A phenylalanine in a loop near the N terminus stood out at the binding site of the target, a Clp R domain-containing protein from Chroococcaceae. The site also included helices bearing hydrophobic and charged side chains, and a second loop rich in acidic and nonpolar residues.

Target sequence: MYERFTEEACRVIMLAEEEARRLGRTWIGTEHILLALIGQGSGTTTEVLNQLGVNLTETRIEVEKITGFSPGVTIDEIFEFTPKVMRVLELSAKEALQLGCNFISTEHLLLALIQEKESVAVRVLKSLGIELSQVRDQVLHKVKG

Starting sequence of the 80-residue minibinder: MKEKKLKKLIKKVKKNIKKLKKLKKKLKKNDDEEDEVKYVIVVAIIQFLLHKIDRILKDYDNPPVKKIAKKLKKEFKKLQ

The binder initially presented its second helix to the target, with V37, V40, I41, A44 and F48 forming a hydrophobic face, while its first helix lay against the acidic loop. All structures and binding changes were computed predictions, not laboratory measurements. Each trial made replacements in the parent sequence, the best binder design up to that point.

## Trial 1: R55N

Variant R55N matched the parent sequence in predicted affinity. R55, on the second helix, had formed a salt bridge with target E18 while lying near target R21, and asparagine kept no lasting contact. The lost attraction and the relieved repulsion may have cancelled out.

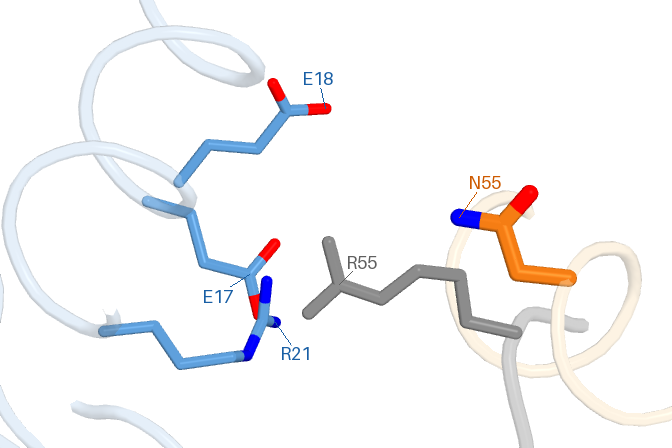
R55N, with the old side chain in gray, the new one in orange, and target E17, E18 and R21 in blue. These views use one predicted model apiece and draw its polar contacts as dashes; the description keeps to bonds found in a majority of the models.

## Trial 2: E33Q

Relative to the parent sequence, E33Q was predicted to bind about the same. The glutamate, on the second helix, had no stable contact, and the neutral glutamine only grazed target K94 and Q98.

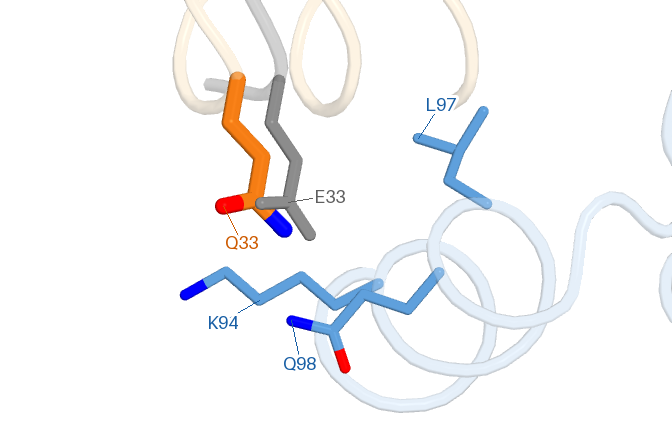
E33Q with target K94, L97 and Q98.

## Trial 3: E36D

The computed outcome of E36D was no real change in binding. Neither acidic side chain engaged the target from this second-helix position. Binder F48 lost its packing against target E17 at no apparent cost.

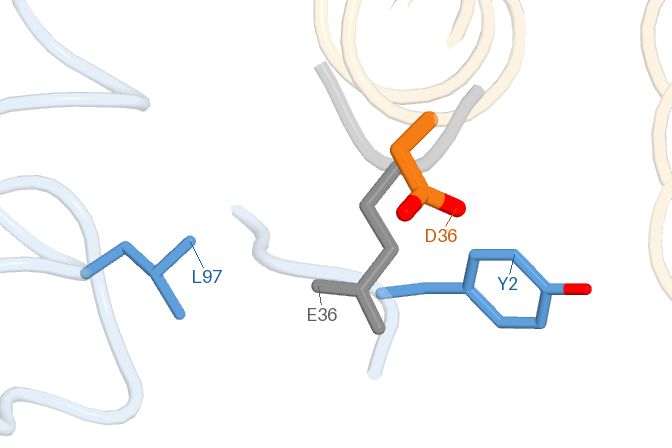
E36D with target Y2 and L97.

## Trial 4: K52R

Introduced into the parent sequence, K52R preserved predicted binding. K52, on the second helix, had formed salt bridges with target E17 and E77 and a hydrogen bond to the backbone of target I78, but lay near the positive target R21. Arginine kept only the E17 bridge and the proximity to R21. Elsewhere, binder L27 and Y39 gained contact with target Y2, and binder V40 with target E3.

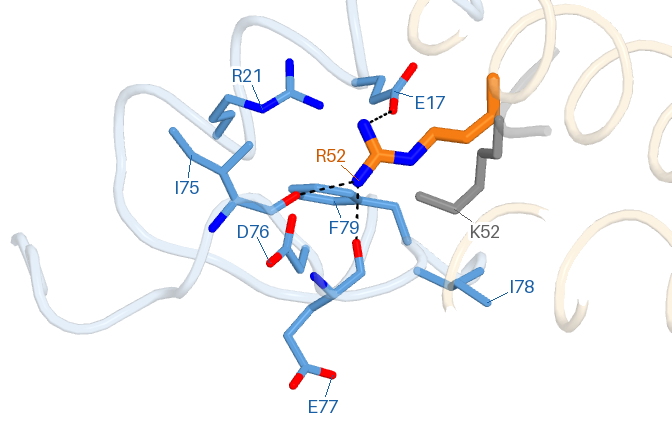
K52R with target E17, R21 and loop residues I75 to F79.

## Trial 5: I56F

The verdict on I56F was unchanged predicted binding. Neither hydrophobic side chain made lasting contact from this second-helix position, although binder K8 and L9 gained packing against target I78.

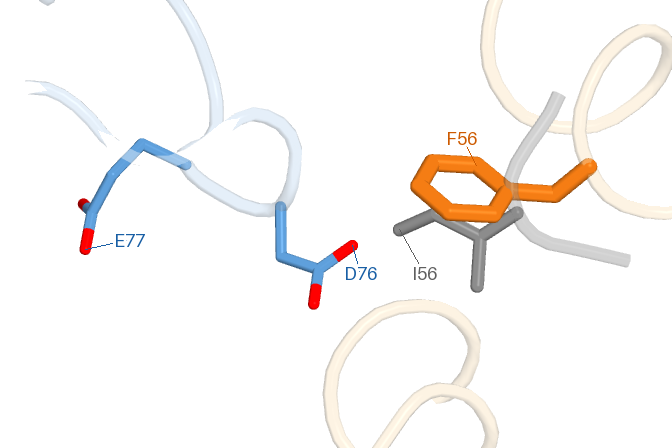
I56F with target D76 and E77.

## Trial 6: I45S

Variant I45S was level with the parent sequence in modelled affinity. I45, on the second helix, had only brushed target F81 and M86, and serine still brushed F81. Such marginal contact may explain why a small polar residue was tolerated.

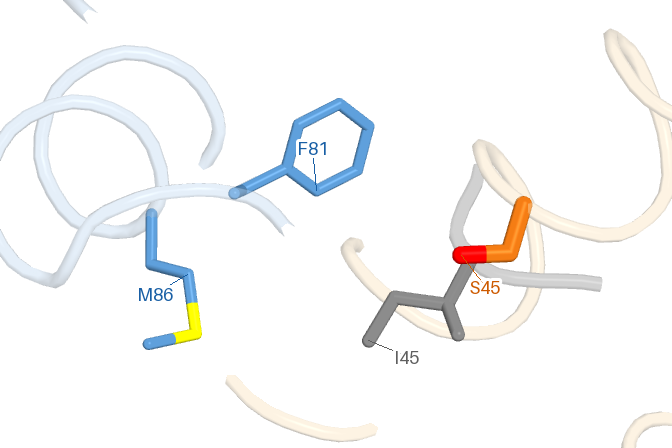
I45S with target F81 and M86.

## Trial 7: E36L and K73R

Compared with the parent sequence, E36L with K73R was expected to bind equally well. Leucine reached target L97, which glutamate had not, while position 73 on the third helix stayed out of contact. Binder L9 and K12 also met target I78, but the added packing brought no evident benefit.

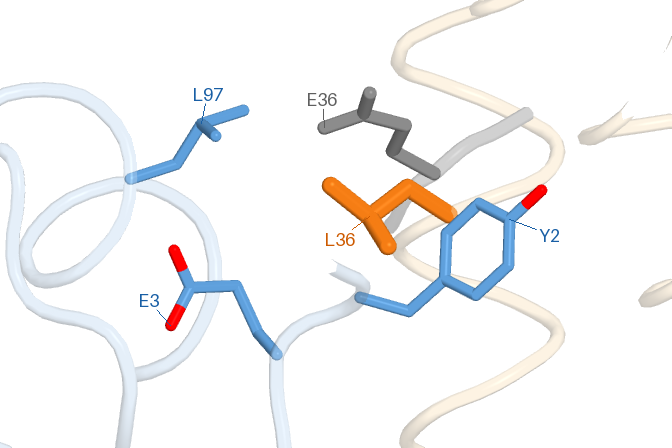
E36L with target Y2, E3 and L97.

## Trial 8: K52Q

The outcome of K52Q was a large gain in predicted binding, and the variant became the parent sequence. Glutamine gave up the lysine's salt bridges with target E17 and E77 and its hydrogen bond to target I78. It instead lay against target F79 and hydrogen-bonded to that residue's backbone. Binder K5 took up a salt bridge with target E77, binder K8 and L9 met target I78, and binder V40 lost contact with target A93.

Both lysine and arginine had placed a positive charge near target R21. A neutral amide plausibly suited this position better because it avoided that repulsion while still bonding to the loop backbone.

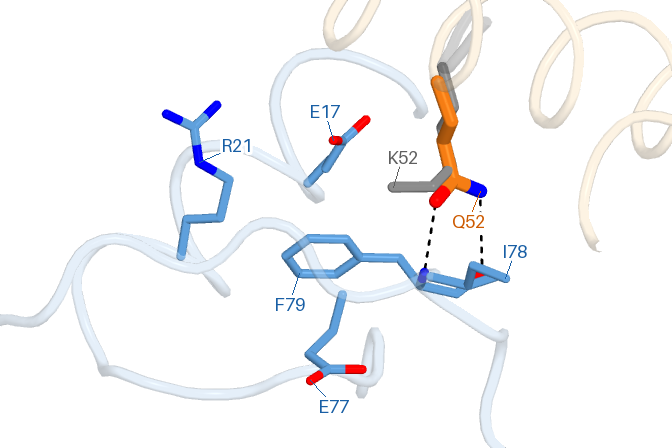
K52Q with target E17, R21, E77, I78 and F79.

## Trial 9: V40A

Built into the parent sequence, V40A tightened predicted binding and was carried forward. The valine, on the second helix, had rested against target E3, F5 and I104, whereas alanine only skimmed them. Binder E33 gained packing against target L97. The smaller side chain may have let the helix settle more comfortably, though the contacts alone did not establish a cause.

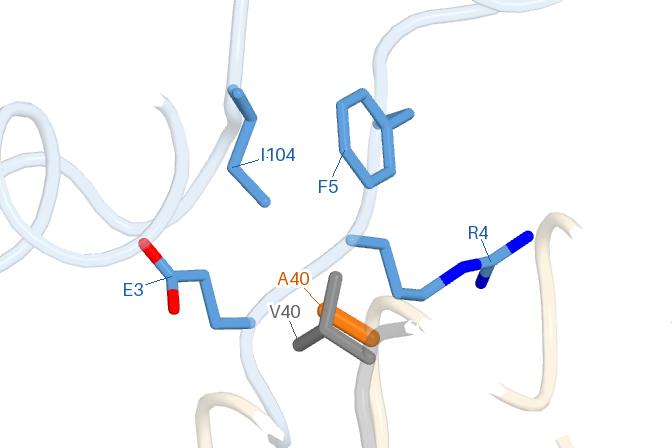
V40A with target E3, R4, F5 and I104.

## Trial 10: V37I

The prediction for V37I was unchanged binding. V37, on the second helix, contacted target E90 and A93. Isoleucine kept both and extended to target K94 and L97, so an extra carbon was accommodated without clear advantage.

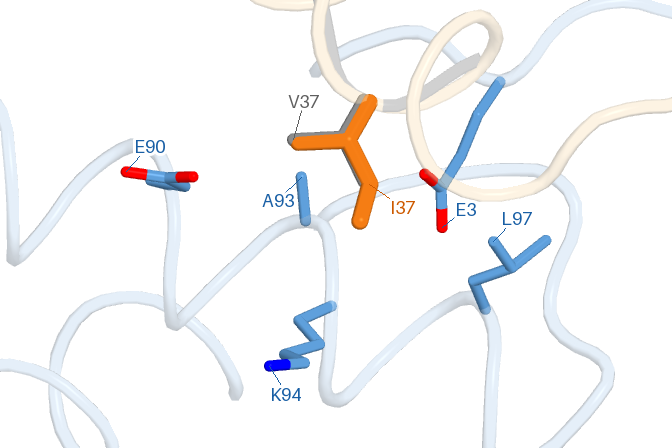
V37I with target E3, E90, A93, K94 and L97.

## Trial 11: K24E and F48Y

The variant carrying K24E and F48Y fell far below the parent sequence in predicted affinity and was discarded. Position 24, on the first helix, grazed target Y2 before and after. At position 48 on the second helix, tyrosine kept contact with target E17, I28 and F81 but exchanged target F79 for I13. Binder Q52 lost both its hydrogen bond and its packing with target F79, binder H51 lost its hydrogen bond to target E17, and binder E34 came near the like-charged target E90.

The added hydroxyl may have been ill suited to this largely nonpolar patch and disturbed neighbouring bonds. However, its effect was not separated from that of the charge reversal at position 24.

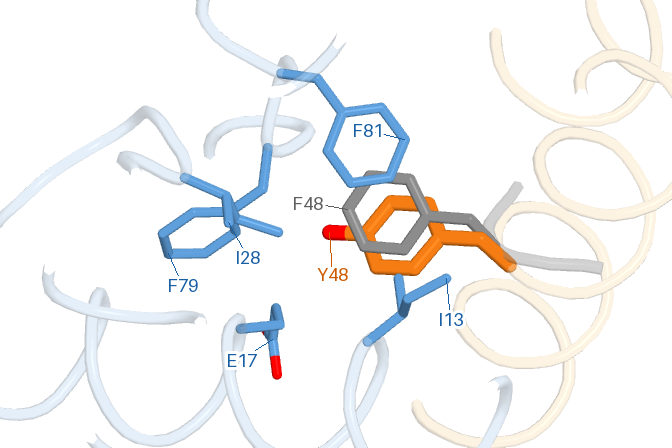
F48Y with target I13, E17, I28, F79 and F81.

## Trial 12: V37Y

Relative to the parent sequence, V37Y was predicted to bind far worse and was not kept. Tyrosine retained target A93 and reached K94 and L97, as isoleucine had, but lost the contact with target E90 that both aliphatic residues made. The ring was perhaps too bulky to seat against this target helix. A new hydrogen bond from binder K5 to the backbone of target D76 did not compensate.

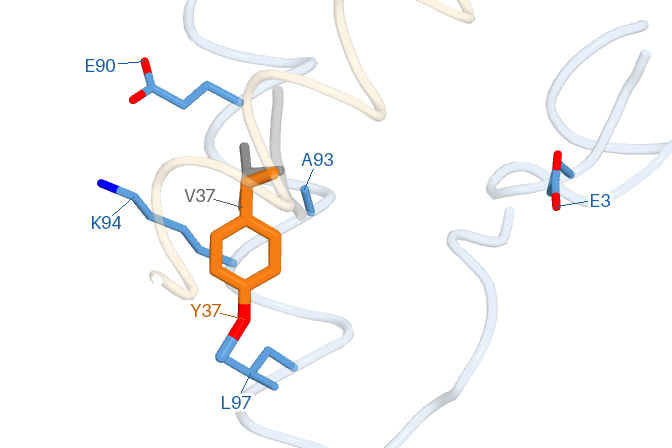
V37Y with target E3, E90, A93, K94 and L97.

## Trial 13: K8R

K8R produced no real change in computed binding. Both long, basic side chains lay against target I78 from the first helix. Binder K5 lost a salt bridge with target D76, and binder H51 its hydrogen bond to target E17, suggesting that neither bond was essential.

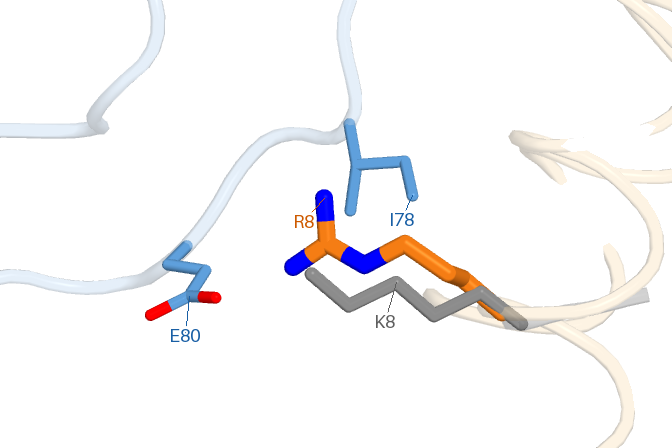
K8R with target I78 and E80.

## Trial 14: L6V and A44L

Introduced together, L6V and A44L tightened predicted binding, and both entered the parent sequence. Position 6, on the first helix, had no stable target contact in either form. A44, on the second helix, had reached only target F5, whereas leucine packed against target F5, C10, I13 and L89. Better filling of this hydrophobic pocket was a plausible explanation, but neither replacement was tested alone.

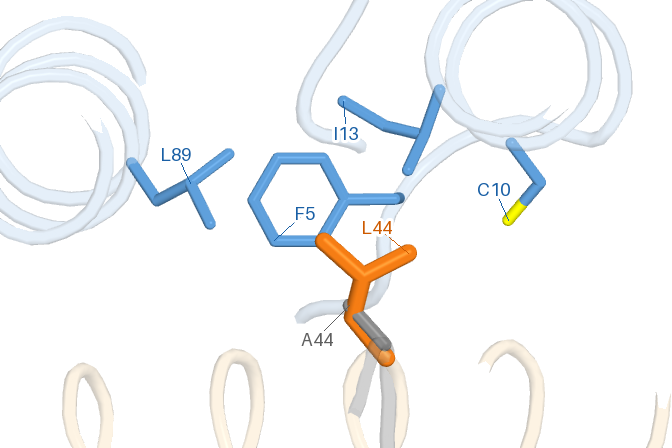
A44L with target F5, C10, I13 and L89.

## Trial 15: K8R

The verdict on K8R in the updated parent sequence was unchanged predicted binding. Arginine again reproduced the lysine's packing against target I78, and binder E36 gained contact with target L97.

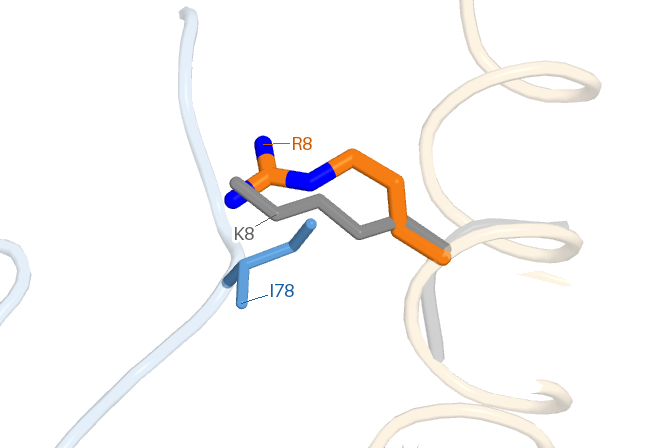
K8R with target I78.

## Trial 16: Y39F

Variant Y39F had about the same predicted affinity as the parent sequence. Without the hydroxyl, this second-helix ring no longer rested on target Y2, which suggested that the contact contributed little.

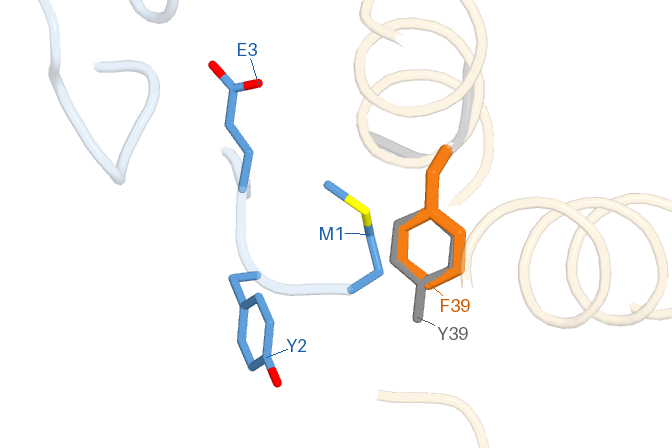
Y39F with target M1, Y2 and E3.

## Trial 17: M1S

Against the parent sequence, M1S was expected to bind similarly. Neither methionine nor serine engaged the target from the binder's N-terminal loop.

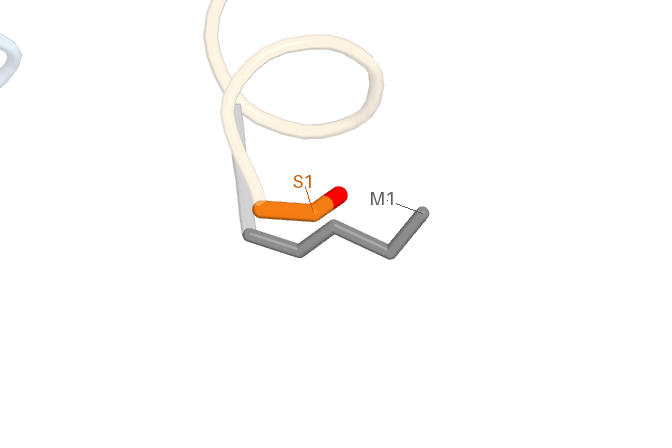
M1S, with no target residue near enough to be drawn.

## Trial 18: V43A

The modelled outcome of V43A was essentially no change in binding. This second-helix position had no lasting contact with either side chain. Binder K24, E36 and R55 gained packing against target Y2, L97 and E17, respectively, without evident effect.

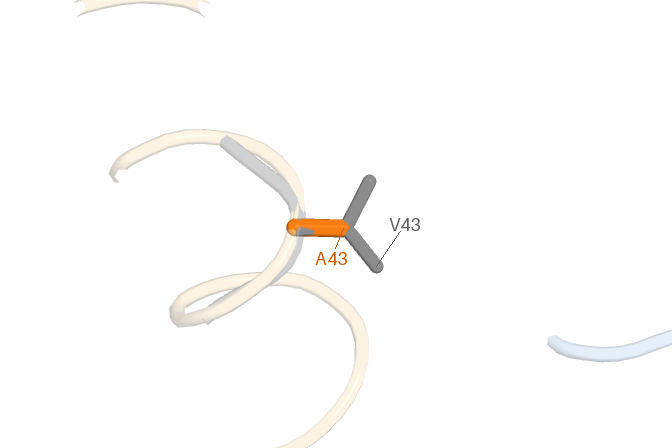
V43A, with no target residue near enough to be drawn.

## Trial 19: K5L and I56N

Placed in the parent sequence, K5L and I56N together preserved predicted binding. K5, on the first helix, had packed against target D76 and I78 and formed a salt bridge with target E77. Leucine lay against E77 and I78 but could not form the bridge, and asparagine at position 56 lost the isoleucine's faint contact with target D76.

Elsewhere, binder K12 and I45 gained contact with target I78 and F81, respectively, while binder I41 lost target F5 and binder R55 lost its hydrogen bond to the backbone of target E77. These shifts may have offset one another.

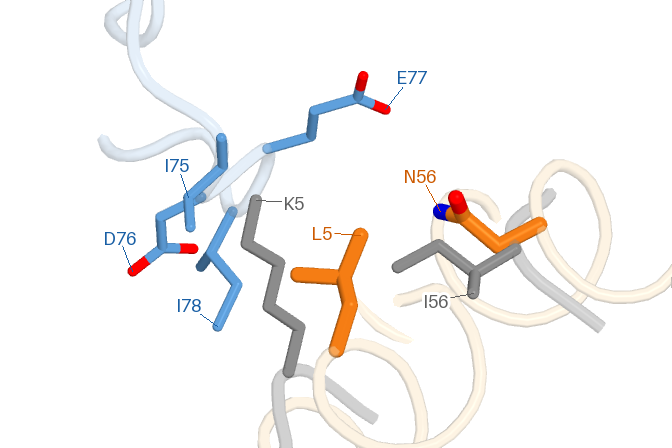
K5L and I56N with target I75, D76, E77 and I78.

## Final design

The best design carried L6V, V40A, A44L and K52Q. It was predicted to bind far better than the starting design, and its interface was modelled with confidence.

Final sequence: MKEKKVKKLIKKVKKNIKKLKKLKKKLKKNDDEEDEVKYAIVVLIIQFLLHQIDRILKDYDNPPVKKIAKKLKKEFKKLQ

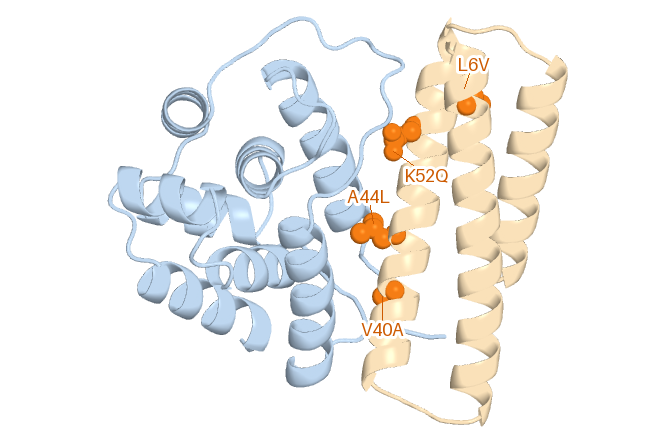
The final complex, with the target in pale blue, the binder in pale orange and side chains that differ from the start as orange spheres.

## What the predictions favored

The predictions favored a binder helix whose hydrophobic side chains were sized to the target surface. Position 37 accepted valine or isoleucine against target E90 and A93, and position 40 did better with alanine than valine. Binder I41 covered target F5, L89 and E90. Leucine at 44, introduced alongside L6V, occupied the pocket of target F5, C10, I13 and L89, and phenylalanine at 48 lay among target I13, I28, F79 and F81.

At the acidic loop, the clearest preference was for neutral glutamine at binder position 52, bonded to the backbone of target F79, with binder K5, K8 and L9 lying against target I78. Extra contacts at the periphery generally made little difference. The predictions argued against a positive charge at 52, a ring as bulky as tyrosine at 37, and the combination of K24E with F48Y.